Reshaping a nanobody against chorismate mutase

The target is chorismate mutase from Carboxydothermus, an enzyme of aromatic amino acid biosynthesis. The site is mostly helical, with adjoining loops, and mixes charged and hydrophobic side chains.

Target sequence, possibly a single domain: MLKGIRGAITIERDQPEEVAKATRELLETIFKENNLTVNNVVAVLFTQTKDIVSAYPAKTARELGLKGIPLMSAQEPDVIGGMPRVIRVLLFVDLGADENVKHVYLKGAAKLREDLA

Starting nanobody: QVQLQESGGGLVQAGGSLRLTCALSERSFDVINVGWFRQPPGKEREFVASLIWLSGEPHYTDSVKGRFTISRDNAENTLYLQMNSLKTEDTAVYYCAAGSSPGLLRPEDVDYWGQGTQVTVSS

Co-folded model of the target and the binder:
């Protein structure tokens, strides 16, 4: 059954190595919390706020062995009052009908978890 | 700091099987690759197998392809090496290894070493 897993993480500075490390932490935590393998993953969509321009999170995903999976990156809408320096991800996964998904919100992005009730 | 602890070594007859286990004390997000090296008697430490932790994508040295299988359990933070069709030439101390480089093919690419577990294959 197709399910969606949401995640987000903040970074302190827009630097390529910091984008890469944050992306690794986000993906590894999602995989661990949801007991995923690459075979479960249908596609991955990343967004980043406009203040993150130093690197693509999708490049890090390829380095982690997801290169055979469709990956896309986009810029997040620039909304007044929005949280700065956020990397977001939406995973489309194939899981059992009875399996529950766990969304993952890390570092400053933990504040965004409030809308998951 | 990541600590690596191997187990599962021992004495086995040629043609037999063993499964090595490496328990990782925690996941460091700087660590991309995990794997196994071995040091045969009187020889230098050599690469055996590695995988990219997230994807499980494996790599093997040629002499073990088809006989050894590297795998991991993400939930248990555990790395495995299943060794089948063992030969006397496989006798060595086996070391669990972890590193931040995209490849884990050389000892200098390793950031964390286990203490080693002895595997002895008798004829």

Every structure and outcome here is computed, and none is measured. Numbering runs sequentially along each chain rather than following an antibody scheme. All swaps are in the binder, and each candidate is compared with its parent, the best design so far.

1. In CDR1, R27 forms a salt bridge with target E28, and D30 with target K21 and R24. What happens to binding with R27I and D30E? Prediction: It decreases. No reliable bound arrangement emerges. Isoleucine removes a charge partner and glutamate lengthens another, so either swap could be responsible.

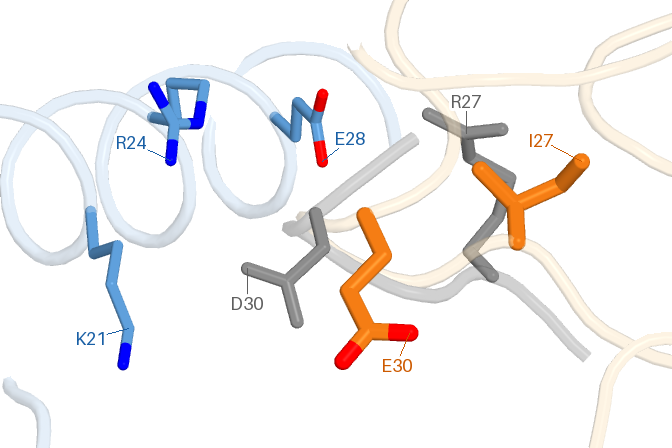
R27I and D30E near target K21, R24 and E28, with old side chains gray, new ones orange and target residues blue. Only one of the repeated predictions is pictured each time, with dashes for its possible hydrogen bonds; the text goes by what most predictions agree on, which may be fewer bonds.

2. In CDR2, I52 rests against target L64, and E57 pairs with target K67. Are I52L and E57D likely to harm binding? Prediction: No, they are likely neutral. L52 only grazes target E63, L64 and G65, and the shorter D57 loses the salt bridge, suggesting that neither original contact is essential here. The parent stays.

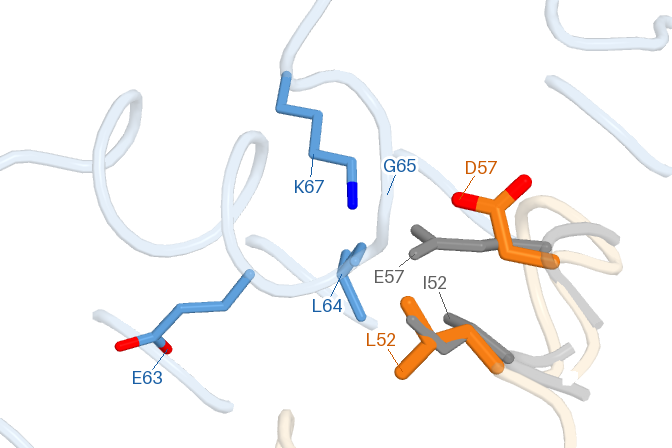
I52L and E57D near target E63, L64, G65 and K67.

3. Binder S28, in CDR1, has no lasting contact with the target. Where does S28D land relative to the parent? Prediction: Above it. D28 makes no lasting contact either, so direct interactions do not explain the gain, though its charge may suit the target's basic K21 and R24. S28D is carried forward.

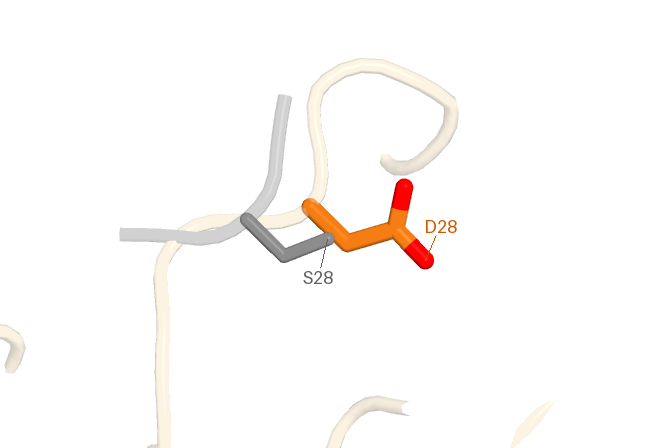
S28D, with no target residue close enough to draw.

4. Binder I52 leans on target L64, while P107 in CDR3 holds no contact. Is I52L with P107L worth pursuing? Prediction: No, it binds far worse. The complex cannot be placed with confidence. Losing proline's rigidity might unsettle CDR3, but this pair cannot establish the cause.

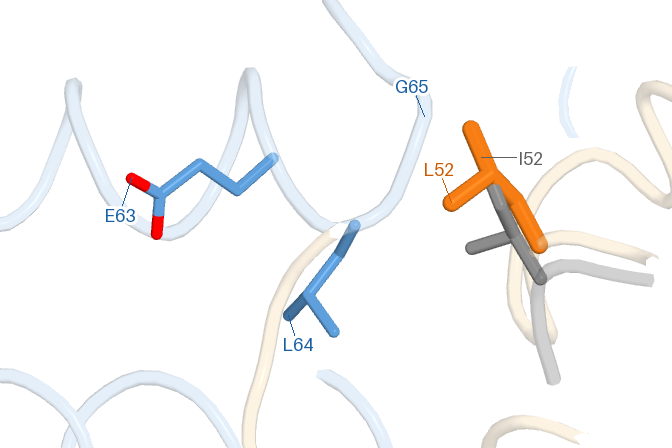
I52L near target E63, L64 and G65.

5. Binder S55 in CDR2 lies against target G65, and P107 is outside the interface. What happens to binding with S55A and P107L? Prediction: It stays put. A55 keeps the G65 contact and makes a backbone hydrogen bond with target L64, while L107 remains uninvolved. P107L is thus tolerable in some combinations. Neither swap is kept.

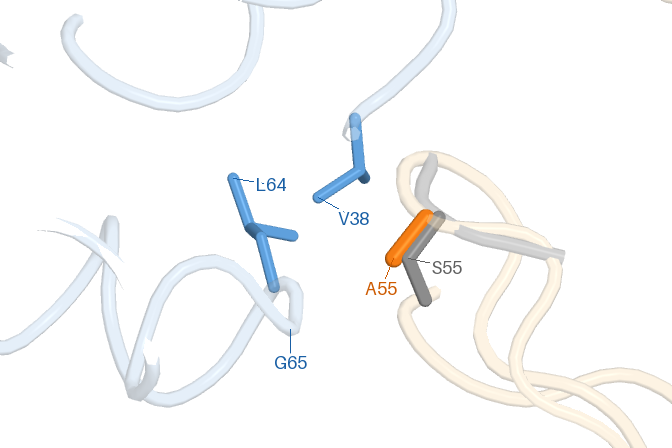
S55A near target V38, L64 and G65.

6. Binder V31 in CDR1 brushes target E28, and I52 meets target L64. Are V31I and I52L likely to be harmful? Prediction: No, they are likely neutral. Both new side chains touch the target only lightly, so these conservative swaps seem to add little. The parent stays.

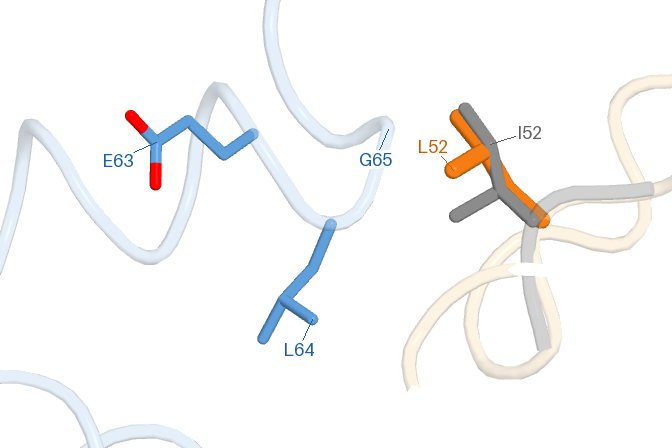
I52L beside target E63, L64 and G65.

7. Binder L54 in CDR2 nestles among target L27, E28, F31 and L64. Where does L54I land relative to the parent? Prediction: Below it. Isoleucine reaches the same residues, and framework N74 gains contact with target K32, so no lost contact explains the drop. Branching nearer the backbone may fit this largely hydrophobic patch less well.

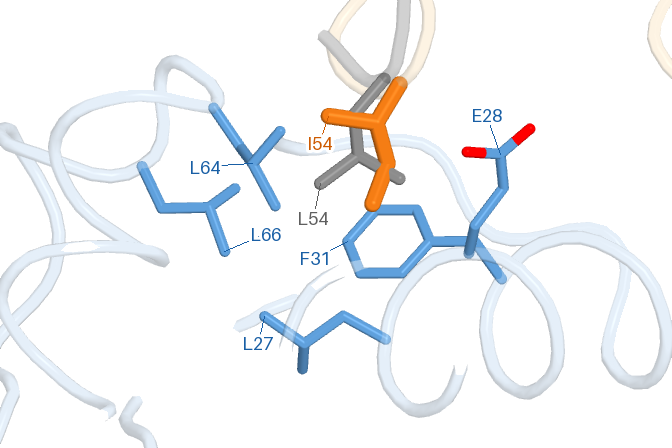
L54I among target L27, E28, F31, L64 and L66.

8. Binder S55 sits against target G65. Is S55A alone worth pursuing? Prediction: Not for binding, which is about unchanged. Alanine keeps that contact and forms the backbone hydrogen bond with target L64, so the hydroxyl appears dispensable in this parent. The swap is not kept.

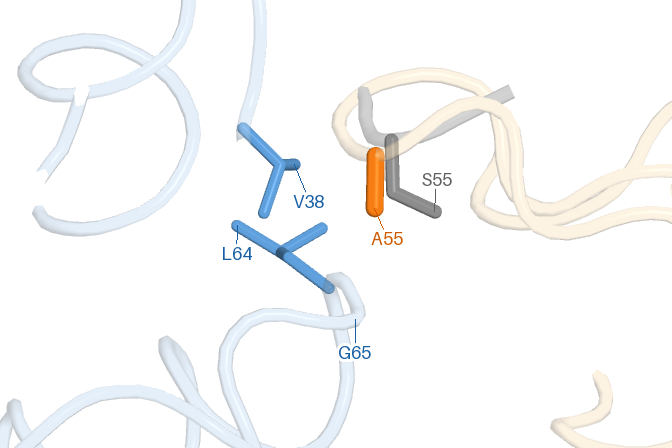
S55A beside target V38, L64 and G65.

9. Binder R27 pairs with target E28, and L54 contacts target L27, E28, F31 and L64. What happens to binding with R27N and L54N? Prediction: It decreases sharply. No dependable docking is found. One asparagine removes a positive charge and the other puts a polar amide against greasy side chains; both could contribute.

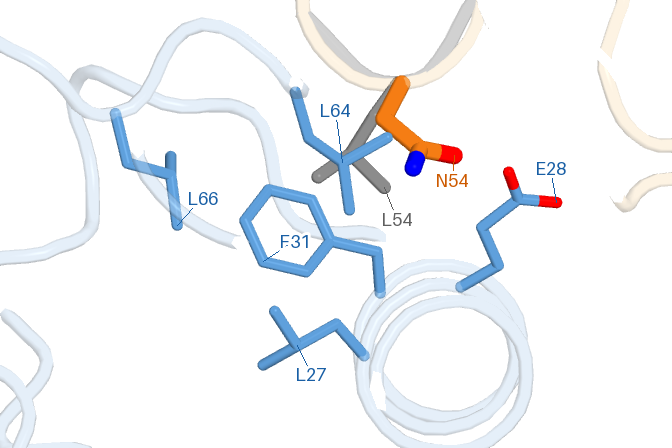
L54N laid onto the parent's pose, near target L27, E28, F31, L64 and L66.

10. Binder I52 touches target L64, while L104 in CDR3 has no persistent partner. Are I52L and L104R likely to be harmful? Prediction: No, they are likely beneficial. L52 skims target E63, L64 and G65, R104 finds no partner, and framework N74 gains contact with target K32. Earlier pairs containing I52L brought no gain, which hints at L104R, but neither swap is isolated. Both are carried forward.

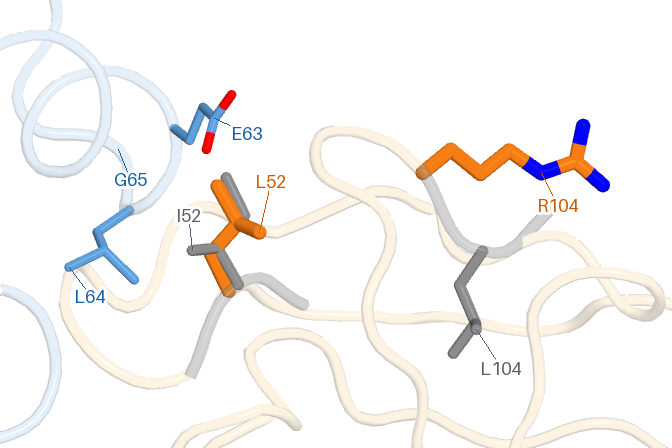
I52L and L104R, with target E63, L64 and G65.

11. Binder F29 in CDR1 lies across target K21, R24, E25 and E28, with a hydrogen bond to R24 involving the backbone. Neighboring D30 bridges to target K21 and R24. Where does F29Y with D30P land? Prediction: Far below the parent. No credible pose results. Proline removes the charge and constrains the loop, while tyrosine adds a hydroxyl; their effects cannot be separated.

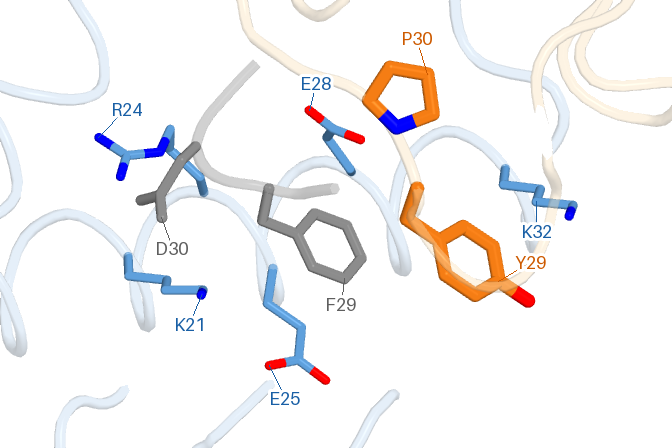
F29Y and D30P laid onto the parent's pose, near target K21, R24, E25, E28 and K32.

12. In the current parent, S55 touches target G65 and hydrogen-bonds to the backbone of target L64. Is S55A worth pursuing here? Prediction: No, it binds worse. A55 retains G65 but loses the hydrogen bond, and binder F29 loses contact with target K21. The hydroxyl may now have a job it lacked when this swap was neutral.

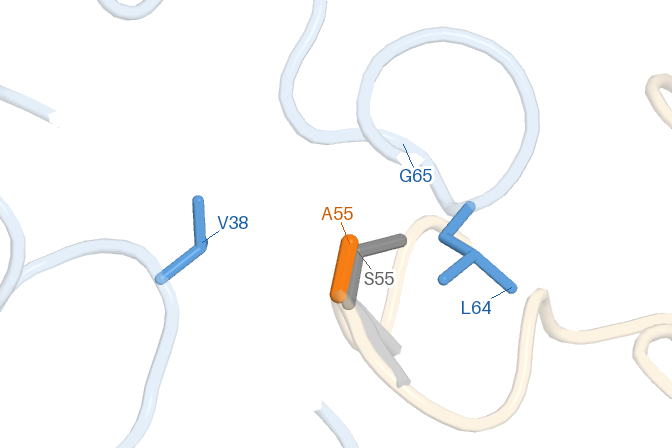
S55A near target V38, L64 and G65.

13. Binder D30 lies against target K21 and forms salt bridges with it and R24. What happens to binding with D30S? Prediction: It decreases. Serine merely brushes target R24. Being short and uncharged, it probably cannot replace a carboxylate that serves both basic residues.

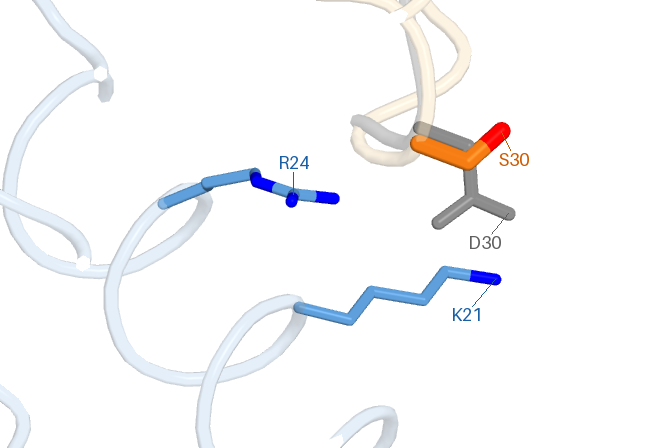
D30S near target K21 and R24.

14. Binder S55 meets target G65 and the L64 backbone, while adjacent G56 holds no contact. Are S55A and G56Q likely to be harmful? Prediction: No, they are likely beneficial. A55 keeps G65 and bonds backbone to backbone with target L64, while Q56 stays free. Binder I32 gains target E63, and N74 loses target K32. Since S55A alone does worse in this same parent, G56Q makes the difference, perhaps by restricting the loop's shape. Both are carried forward.

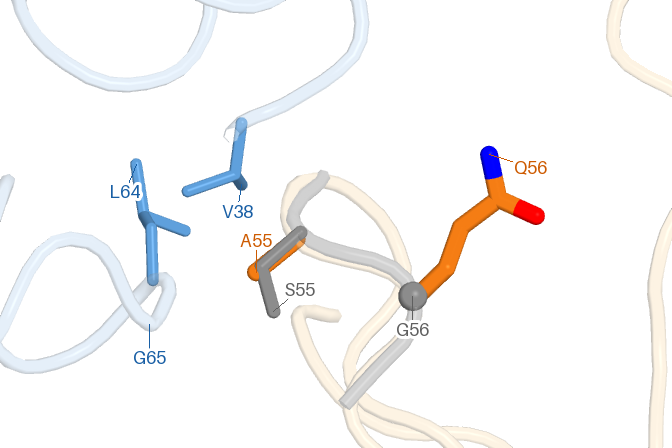
S55A and G56Q, with target V38, L64 and G65.

15. Binder R27 pairs with target E28, and F29 spans target K21, R24, E25 and E28. Where does R27N with F29Y land? Prediction: Far below the parent. N27 disengages, and Y29 keeps its contacts except K21. Binder D30 loses its salt bridge to target R24 and its close fit against K21. A new bridge from binder D28 to target K21 apparently cannot offset these losses, and neither swap can be singled out.

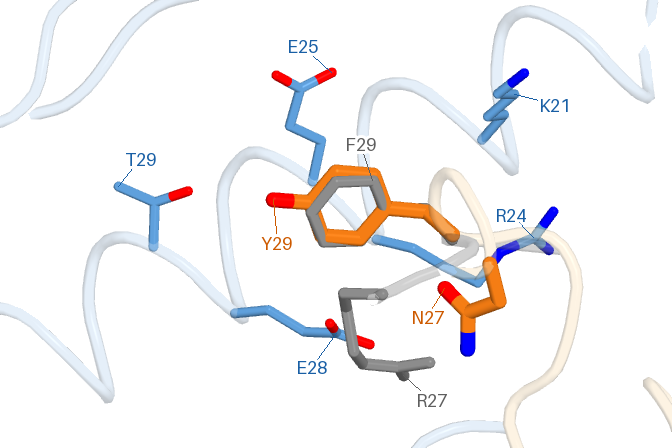
F29Y and R27N near target K21, R24, E25, E28 and T29.

16. Binder D30 forms salt bridges with target K21 and R24. Is D30F worth pursuing? Prediction: No, it binds far worse. The binder finds no convincing placement. Like serine, phenylalanine lacks the negative charge, and its bulk may add crowding.

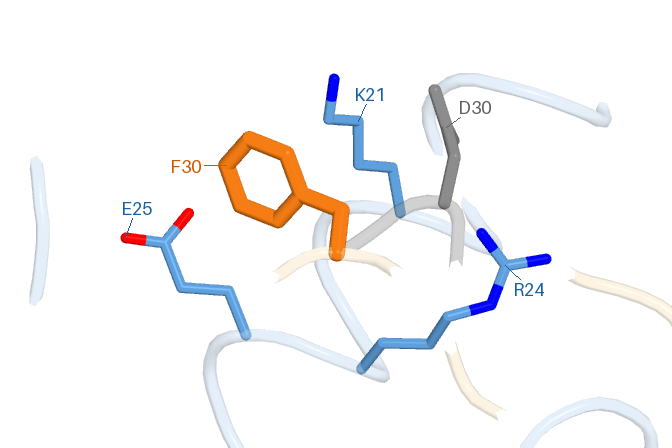
D30F laid onto the parent's pose, near target K21, R24 and E25.

17. Binder L54 sits among target L27, E28, F31, L64 and L66, and E57 pairs with target K67. What happens to binding with L54P and E57D? Prediction: It decreases sharply. No trustworthy complex emerges. E57D is tolerated in candidate 2, so suspicion falls on proline, which shortens the hydrophobic reach and may distort CDR2, though it is not tested alone.

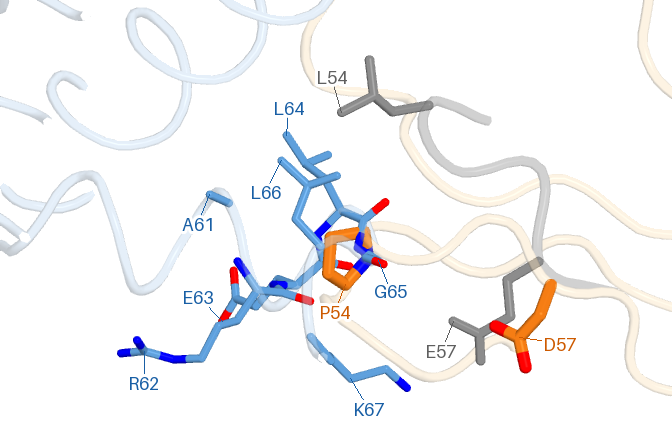
L54P and E57D laid onto the parent's pose, near the target stretch from A61 to K67.

18. Binder I32 in CDR1 presses against target R24, E63 and L64. Is I32G likely to be harmful? Prediction: Yes, very harmful. Glycine keeps only faint contact with target R24 and L64, and binder D30 loses its bridge to R24. The isoleucine probably both fills space and supports that neighboring charge pair.

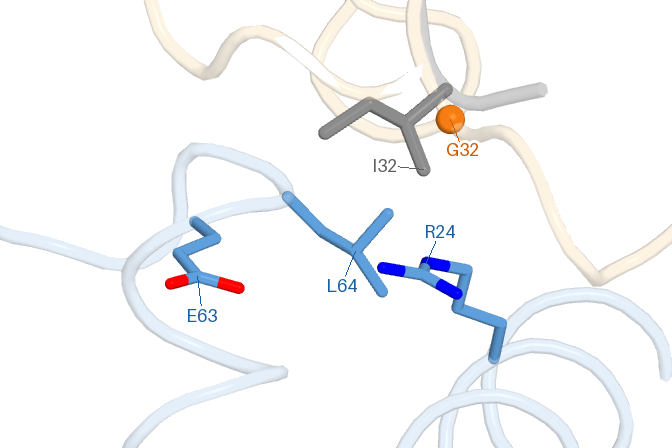
I32G near target R24, E63 and L64.

The best design overall is candidate 14, carrying S28D, I52L, S55A, G56Q and L104R. It is predicted to bind far better than the start, with moderate confidence in the modelled interface.

Final sequence: QVQLQESGGGLVQAGGSLRLTCALSERDFDVINVGWFRQPPGKEREFVASLLWLAQEPHYTDSVKGRFTISRDNAENTLYLQMNSLKTEDTAVYYCAAGSSPGRLRPEDVDYWGQGTQVTVSS

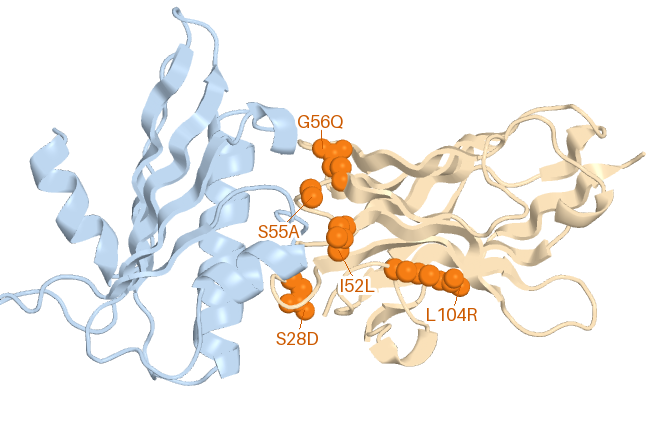
The final complex, with the target pale blue, the binder pale orange and side chains that differ from the start as orange spheres.

What does this target want from a binder? The predictions favor an interface carried by CDR1 and CDR2. Single swaps give the clearest evidence: aspartate at binder position 30 for target K21 and R24, a substantial hydrophobic side chain at 32 against target R24, E63 and L64, and leucine rather than isoleucine at 54 for the patch around target L27, F31 and L64. They also favor keeping R27 opposite target E28 and F29 along the helix, although these are only changed in pairs. The bridge from binder E57 to target K67 seems less important.

At binder position 55, the preference for serine or alanine depends on the rest of the design. Predicted gains accompany D28, Q56 and R104, which make no lasting contact, so positions outside the direct interface deserve attention. The predictions argue against removing the CDR1 charges, stripping the side chain from position 32, or putting a polar residue or proline at 54.